Mutations in an antibody Fv modelled against a bacterial glutaredoxin

Target, glutaredoxin: MRKLKLYYFDECLFCKKVIQYMERNNIEVEMANIHKDPKNKEELIKLGGKEQVPMLLIDGKPLYESDDIIKWLKENM

Starting Fv, numbered sequentially along each chain: VH: QVQLQETGGGLVQPGASMKLSCKASGFEFGMYYIYWVRQRPGQGLEWVAWINDPIEATDYNDKVKGRATITRDTSSNTAYLQMSSLTSEDTAVYYCARFSDRDRYWGQGTTVTVSS VL: DIVLTQTPLTLPVSPGQRATISCRASQSYDELLNSFLQWYQQKPGQPPKLLVYWASNLASGVPARFSGSGSGTDFTLTIHPVEPEDFATYFCQQDGVRHMTFGGGTKLEIK

Predicted structure:
């Protein structure tokens, strides 16, 4: 099993697209809300290099863009 | 290449209904938000509605909620905006758009004029 | 909803000069509005053309005389030098939250 972590915030529309896809497909990943814990925002910037969400961390490697994240989940989960 | 083409505009009477079509090519609707955005004469742009097929979700601007319906037909790769109880405030160019995180594609627009 | 307020409404400039257009957002999501803030150019009878995405990234094919900057609630589009083809209306836009909103527009006019 790959280690997956999704960086997001609650109001984010493109984050919601990814989250709803995961829910419909019974995919569970570790969730990192960047508004509720400043450590998650620090991690997003450090690991991803940009202050942009959604970001899926895949075995420590960042993947941006909600459409690319969903494509990856569809192909690998 | 991504293309969007709107049809169905024209002159309608106050209180009537309309149904606009947005034919897409170069992509399947699938993972994308499809938007309707309108522009009143000489004014700015106003979001009307969006649809996202994979999550079976829609949302509407409060100004049109209750009288607007956005739908799509996967077999024809076409999205629709249906609105009822039209008033002169609905007179606008209506654009169909595909927005993703970084990409912004617009159609050419179709004009709706609500006049007696 | 996030209200985007553009200033000025009309900006007269001469070709060769610098144009600066402001967009102020009514709220920010911990500086993340940058990731959802766009600038468009629109000429009469045409759909909007994307110039800048995510506050500061030039869209493909957009000349380097266009630049975007800003963070939090304050964003700026700069055109330097202004060319004759740049006289148009410019809009800011955000689409990272449920209800997409646009600024009211700035008309760049020949002085």
């Amino acid at each position: 099993m790959r280690k997956l972590k999704l960086y997001y915030f609650d109001e984010c529309l493109f984050c919601k697209k990814v989250i709803q896809y995961m829910e419909r497909n019974n995919i569970e990943v570790e969730m990192a809300n960047i508004h509720k814990d400043p450590k998650n925002k620090e991690e997003l910037i450090k690991l991803g290099g940009k202050e942009q969400v959604p970001m899926l961390l895949i075995d420590g490697k960042p993947l941006y863009e909600s459409d690319d994240i969903i494509k990856w989940l569809k192909e690998n989960m | 290449q991504v293309q969007l083409q709107e049809t169905g505009g024209g002159l309608v009477q106050p209180g009537a209904s309309m149904k606009l079509s947005c034919k897409a090519s170069g992509f399947e609707f699938g993972m994308y938000y499809i938007y309707w955005v309108r522009q009143r004469p000489g004014q700015g742009l106003e979001w009307v509605a969006w649809i996202n097929d994979p999550i079976e979700a829609t949302d509407y601007n409060d100004k049109v909620k209750g009288r607007a319906t956005i739908t799509r037909d996967t077999s024809s790769n076409t999205a629709y905006l249906q609105m009822s109880s039209l008033t002169s405030e609905d007179t606008a160019v209506y654009y169909c758009a595909r927005f993703s995180d970084r990409d912004r594609y617009w159609g050419q627009g179709t004009t709706v004029t609500v006049s007696s | 909803d996030i209200v985007l307020t553009q200033t000025p409404l009309t900006l007269p400039v001469s070709p060769g000069q610098r144009a600066t257009i402001s967009c102020r957002a009514s709220q920010s999501y911990d500086e993340l509005l940058n990731s959802f803030l766009q600038w468009y150019q629109q000429k009469p009878g045409q759909p909007p053309k994307l110039l800048v995405y995510w506050a500061s990234n030039l869209a493909s094919g957009v000349p380097a005389r266009f630049s975007g900057s800003g963070s939090g609630t304050d964003f700026t589009l700069t055109i330097h030098p202004v060319e004759p083809e740049d006289f148009a209306t410019y809009f800011c836009q955000q689409d990272g939250v449920r209800h997409m909103t646009f600024g009211g527009g700035t008309k760049l006019e020949i002085k």

All structures and binding effects described here are computed predictions, and none has been measured.

Step 1. Relative to the starting design, mutating heavy-chain aspartate 101 to tyrosine weakens the predicted interaction. In CDR-H3, Asp101 hydrogen-bonds to the side chain and backbone of target Ser66, despite lying near the acidic Glu65 and Asp67. The tyrosine variant has no reliable binding pose, suggesting that a compact hydrogen-bond acceptor matters more here than relief of charge repulsion.

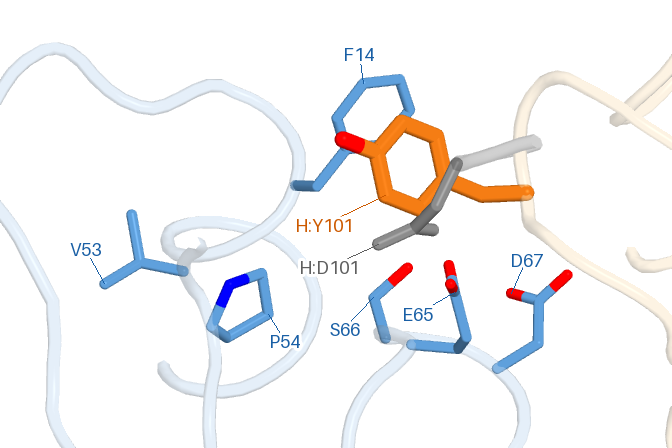
Heavy-chain aspartate 101 to tyrosine near target Glu65, Ser66 and Asp67, with the old side chain gray, the new one orange and target residues blue. Dashes in these pictures mark polar contacts in a single prediction; only those that persist from model to model count as bonds in the text.

Step 2. The mutation of light-chain valine 97 to isoleucine increases predicted affinity. Val97, in CDR-L3, only grazes target Glu11 and Leu13, whereas Ile97 rests against Phe9, and light-chain Glu31 gains a backbone hydrogen bond to target Glu51. The extra carbon may improve the nonpolar fit against the aromatic ring. This variant becomes the working design.

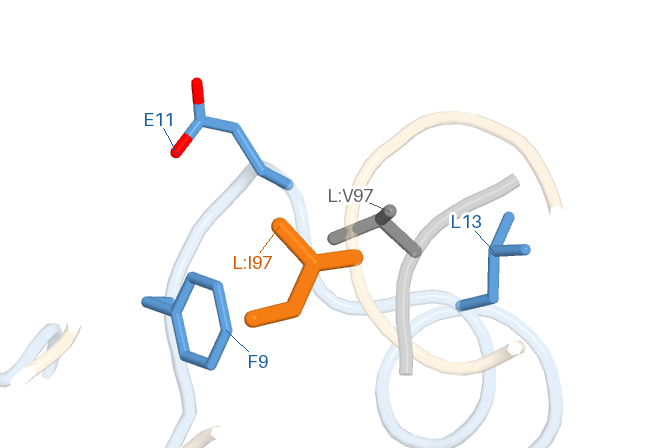
Light-chain valine 97 to isoleucine, with target Phe9, Glu11 and Leu13.

Step 3. The variant combining light-chain tyrosine 29 to valine and aspartate 95 to glutamate is predicted to be strongly affinity-lowering. Tyr29, in CDR-L1, lies against target Phe9 and His35 and hydrogen-bonds to Glu11, while Asp95 skims Leu13 and Phe14. The variant cannot be placed with confidence. Loss of the tyrosine ring and hydroxyl is a plausible cause, but the glutamate may contribute.

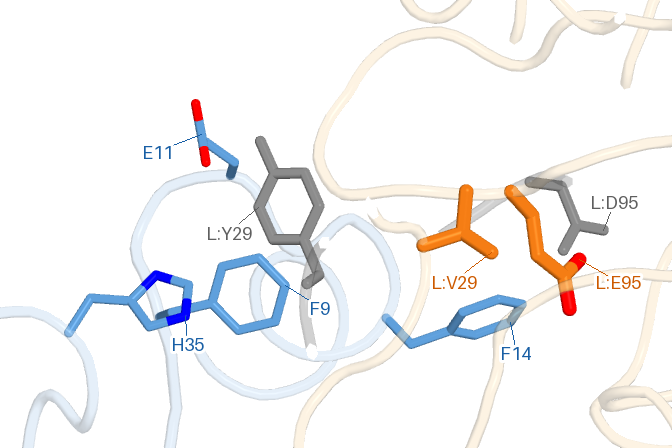
Light-chain tyrosine 29 to valine and aspartate 95 to glutamate, overlaid on the earlier pose, with target Phe9, Glu11, Phe14 and His35.

Step 4. Compared with the working design, heavy-chain serine 100 to methionine makes the modelled interaction much weaker. Ser100, in CDR-H3, has only marginal contact with target Phe14 and Asp67, yet its replacement leaves no dependable pose. A long side chain may crowd this site or disturb the neighbouring heavy-chain Asp101.

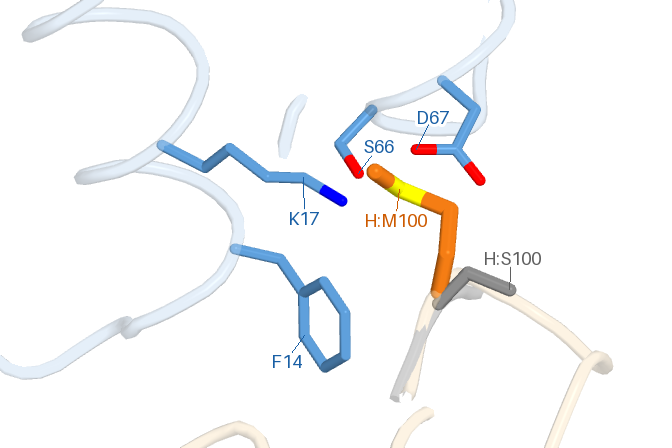
Heavy-chain serine 100 to methionine, overlaid on the earlier pose, with target Phe14, Ser66 and Asp67.

Step 5. Together, heavy-chain tyrosine 33 to histidine and light-chain leucine 32 to phenylalanine greatly decrease predicted affinity. Tyr33, in CDR-H1, hydrogen-bonds to the backbone of target Leu13 and lies along Leu13 and Lys17. Leu32, in CDR-L1, nestles among target Phe9, Ile34 and Glu51. The variant's pose is uncertain. Histidine may be too short for the hydrogen bond, or phenylalanine too bulky for its niche.

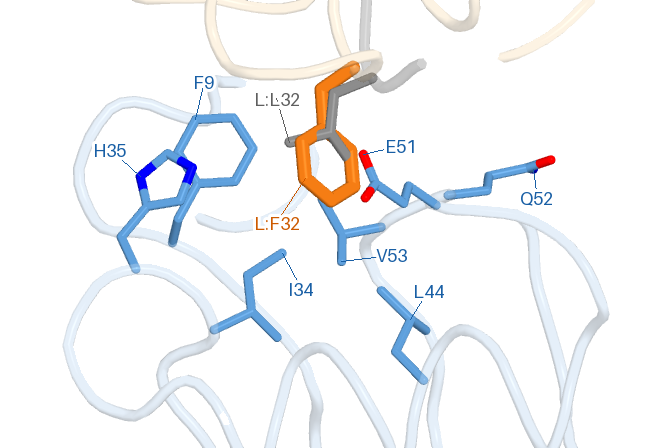
Light-chain leucine 32 to phenylalanine, with target Phe9, Ile34 and Glu51.

Step 6. The variant carrying heavy-chain alanine 57 to serine and light-chain leucine 32 to isoleucine is computed to be affinity-lowering. In CDR-H2, Ser57 hydrogen-bonds to target Gln20, which alanine only brushes. Ile32 keeps target Phe9 and Glu51 but loses Ile34, and the bond from light-chain Glu31 to target Glu51 disappears. Poorer packing by the β-branched isomer may outweigh the new polar contact, although neither mutation is tested alone.

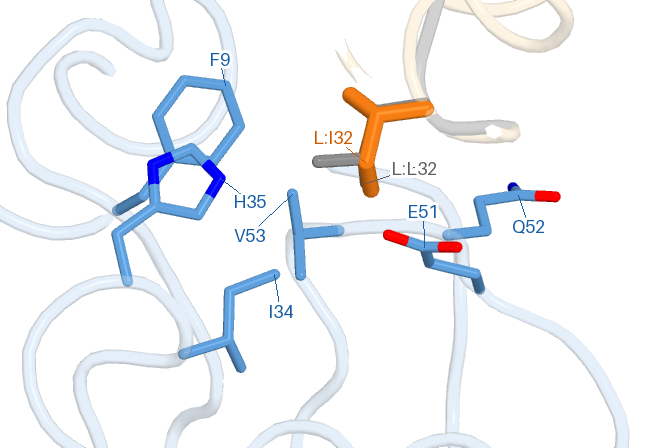
Light-chain leucine 32 to isoleucine, with target Phe9, Ile34 and Glu51.

Step 7. Relative to the working design, heavy-chain alanine 57 to isoleucine with arginine 104 to tryptophan makes the predicted interaction far weaker. Ile57 settles against target Gln20, while Trp104, in CDR-H3, finds no stable partner in place of arginine's slight contact with Phe14. Heavy-chain Arg102 gains a salt bridge to target Asp68, among other new contacts, but backbone-mediated hydrogen bonds are lost between heavy-chain Asp101 and target Asp67 and between light-chain Glu31 and target Glu51. The added bulk may shift the loops, though the contacts do not readily explain so large a drop.

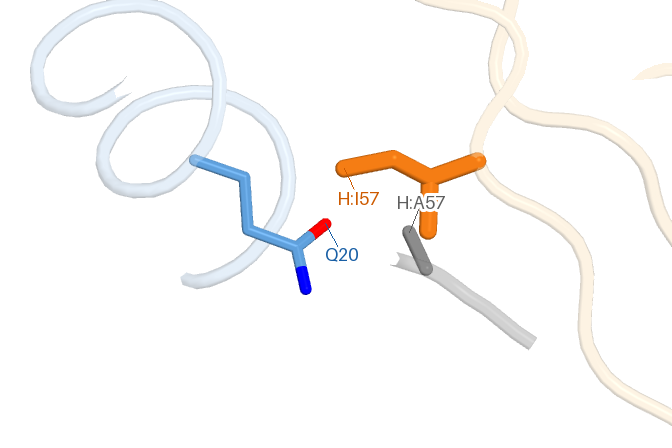
Heavy-chain alanine 57 to isoleucine, with target Gln20.

Step 8. Changing heavy-chain proline 54 to leucine raises the expected affinity. Pro54, in CDR-H2, makes no persistent contact, whereas Leu54 reaches Tyr21 and Ile70 on the target's helices, and heavy-chain Ile55 gains contact with target Lys17. Leucine probably covers a hydrophobic patch that proline leaves exposed. The mutation joins the working design.

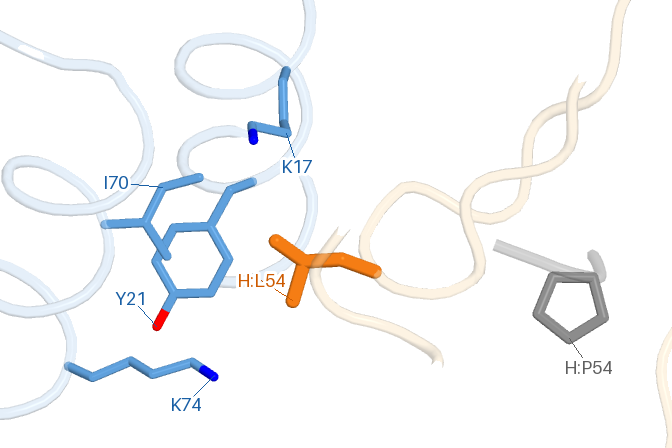
Heavy-chain proline 54 to leucine, with the old binder overlaid on the new pose, beside target Lys17, Tyr21 and Ile70.

Step 9. The variant with heavy-chain methionine 31 to tryptophan and leucine 54 to methionine is predicted to be affinity-lowering. In CDR-H1, Trp31 leans on target Ile70, replacing methionine's light contacts with Lys17, Asp67, Ile70 and Lys74. Met54 keeps target Tyr21 but exchanges Ile70 for Lys17, and heavy-chain Asp53 gains a backbone hydrogen bond to target Arg24. Leucine may bridge Tyr21 and Ile70 better, but the two effects cannot be separated.

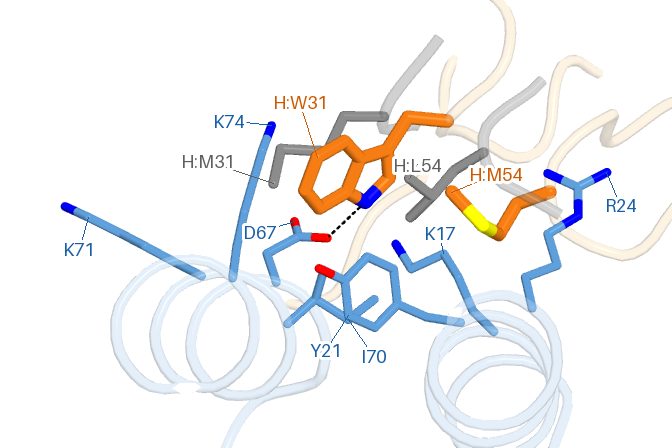
Heavy-chain methionine 31 to tryptophan and leucine 54 to methionine, with target Lys17, Tyr21, Arg24 and Ile70.

Step 10. Against the working design, heavy-chain aspartate 101 to leucine with light-chain isoleucine 97 to proline greatly weakens the modelled interaction. No credible pose emerges. Leucine cannot reproduce the hydrogen bonds of Asp101 to target Ser66 and the Asp67 backbone, a loss consistent with step 1. Proline may also distort CDR-L3 where Ile97 meets target Phe9.

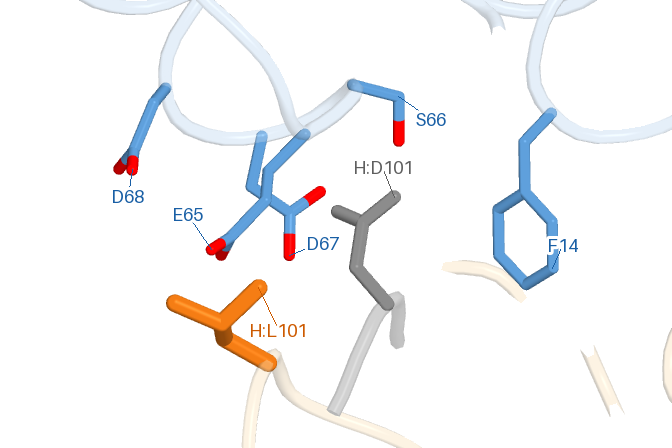
Heavy-chain aspartate 101 to leucine, overlaid on the earlier pose, with target Glu65, Ser66 and Asp67.

Step 11. The paired mutations heavy-chain asparagine 52 to leucine and light-chain serine 35 to asparagine increase predicted affinity. Leu52, in CDR-H2, presses on target Lys17, which asparagine scarcely reaches, presumably along its aliphatic stem. Asn35, in CDR-L1, retains serine's contact with target Gln52 and adds a hydrogen bond to the Glu51 backbone. Heavy-chain Ile55 trades target Lys17 for Arg24, and light-chain Tyr29 gains packing against target Glu11. Either mutation could account for the gain, and both are carried forward.

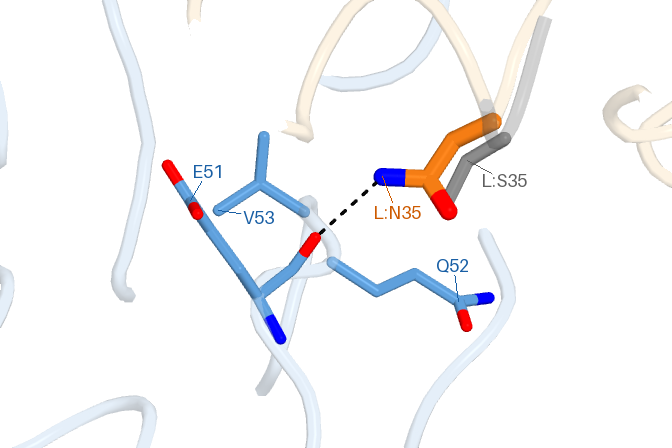
Light-chain serine 35 to asparagine, with target Glu51 and Gln52.

Step 12. The light-chain isoleucine 97 to leucine variant is computed to be affinity-lowering. Both isomers contact target Phe9, and the only contact lost is a distant one, between heavy-chain Met31 and target Lys71. Side-chain shape may matter, but the contacts give no clear explanation.

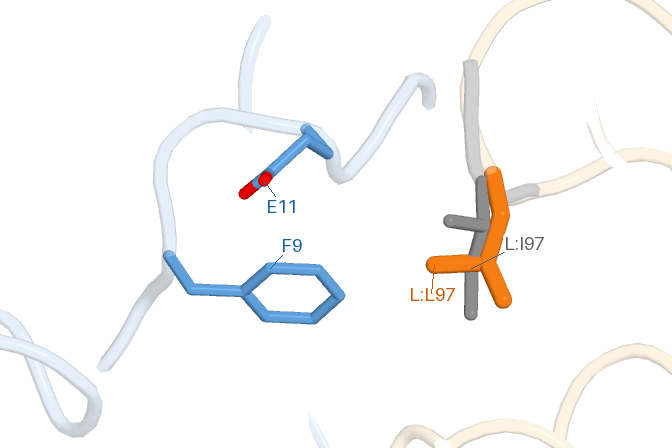
Light-chain isoleucine 97 to leucine, with target Phe9 and Glu11.

Step 13. Relative to the working design, heavy-chain tyrosine 33 to lysine weakens the predicted interaction. Tyr33 covers target Leu13, Phe14 and Lys17 and hydrogen-bonds to the Leu13 backbone, whereas Lys33 holds no lasting contact. Heavy-chain Met31 also loses target Lys17 and Ile70, and heavy-chain Leu54 loses Lys17. A flexible cation probably suits this greasy surface, flanked by a lysine, less well than a ring tipped with a hydroxyl.

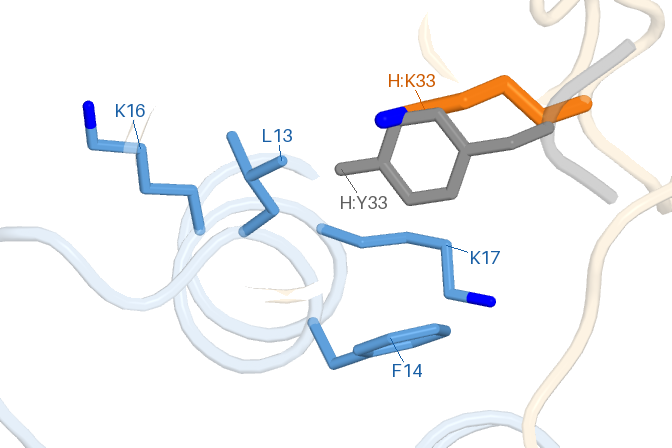
Heavy-chain tyrosine 33 to lysine, with target Leu13, Phe14 and Lys17.

Step 14. Combining heavy-chain glutamate 28 to tyrosine with light-chain isoleucine 97 to valine decreases expected affinity. Glu28, in CDR-H1, lies just within reach of target Lys74, while Tyr28 engages nothing consistently. Val97 still meets target Phe9, but light-chain Tyr29 loses its packing against target Glu11. The reversal of step 2 and the loss of a charge complementary to Lys74 may both contribute.

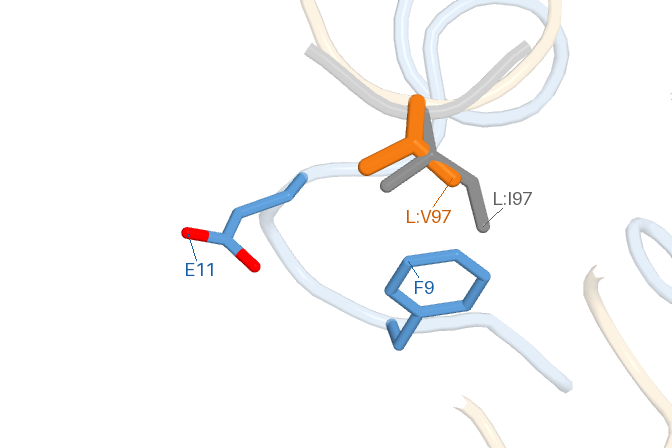
Light-chain isoleucine 97 to valine, with target Phe9 and Glu11.

Step 15. The variant with heavy-chain isoleucine 55 to valine and arginine 104 to glycine is predicted to be affinity-enhancing. Val55, in CDR-H2, preserves the contacts with target Gln20, Tyr21 and Arg24, and Gly104 gives up only a glancing contact with Phe14. Heavy-chain Asp101 and light-chain Asp95 now meet target Phe14, and light-chain Trp54 meets Gln52, while light-chain Tyr29 leaves Phe9 and His35. The smaller residues may let the loops settle around Phe14, though neither can be credited alone. Both are retained.

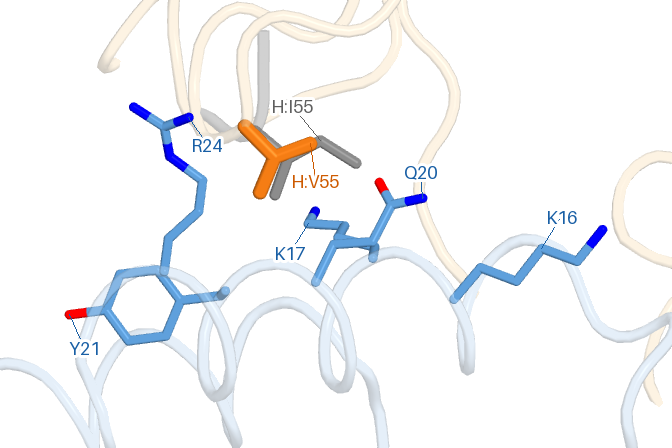
Heavy-chain isoleucine 55 to valine, with target Gln20, Tyr21 and Arg24.

The best design overall is that of step 15, carrying heavy-chain Leu52, Leu54, Val55 and Gly104 and light-chain Asn35 and Ile97. Its interface is confidently modelled, and it is predicted to bind far better than the starting design.

Final Fv: VH: QVQLQETGGGLVQPGASMKLSCKASGFEFGMYYIYWVRQRPGQGLEWVAWILDLVEATDYNDKVKGRATITRDTSSNTAYLQMSSLTSEDTAVYYCARFSDRDGYWGQGTTVTVSS VL: DIVLTQTPLTLPVSPGQRATISCRASQSYDELLNNFLQWYQQKPGQPPKLLVYWASNLASGVPARFSGSGSGTDFTLTIHPVEPEDFATYFCQQDGIRHMTFGGGTKLEIK

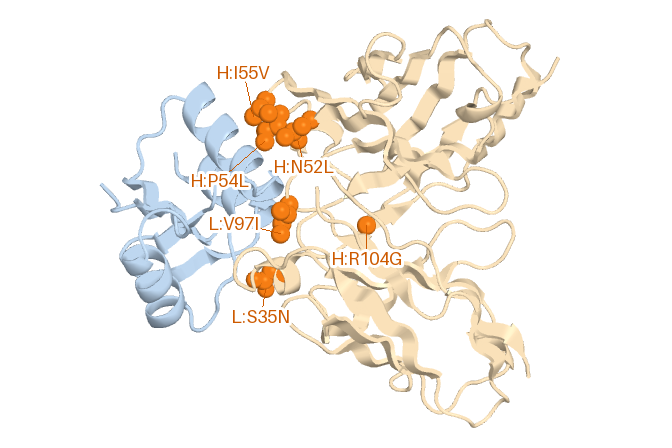
The final complex, with the target pale blue, the binder pale orange and side chains that differ from the start as orange spheres.

On the target's helices, the predictions favor tyrosine at heavy-chain 33, covering Leu13 and Phe14 and bonding to the Leu13 backbone, and aliphatic residues at heavy-chain 52, 54 and 55, against Lys17, Tyr21 and Ile70. Target Ser66 is best met by heavy-chain Asp101 despite the nearby negative charge, with heavy-chain Arg102 pairing with target Glu65.

On the target's loops, they favor light-chain Leu32, Phe36 and Ile97 around Phe9, and an amide at light-chain 35 that reaches the Glu51 backbone. Complementary charges complete the final model: heavy-chain Glu28 and Glu56 pair with target Lys74 and Arg24, and light-chain Asp30 and Arg98 with target Lys41 and Glu11.

The predictions disfavor replacing heavy-chain Tyr33 or Asp101, enlarging heavy-chain Ser100, or exchanging light-chain Ile97 for its isomer. On the less certain evidence of paired mutations, they also argue for keeping light-chain Tyr29 and Leu32 and avoiding tryptophan at heavy-chain 31 and 104.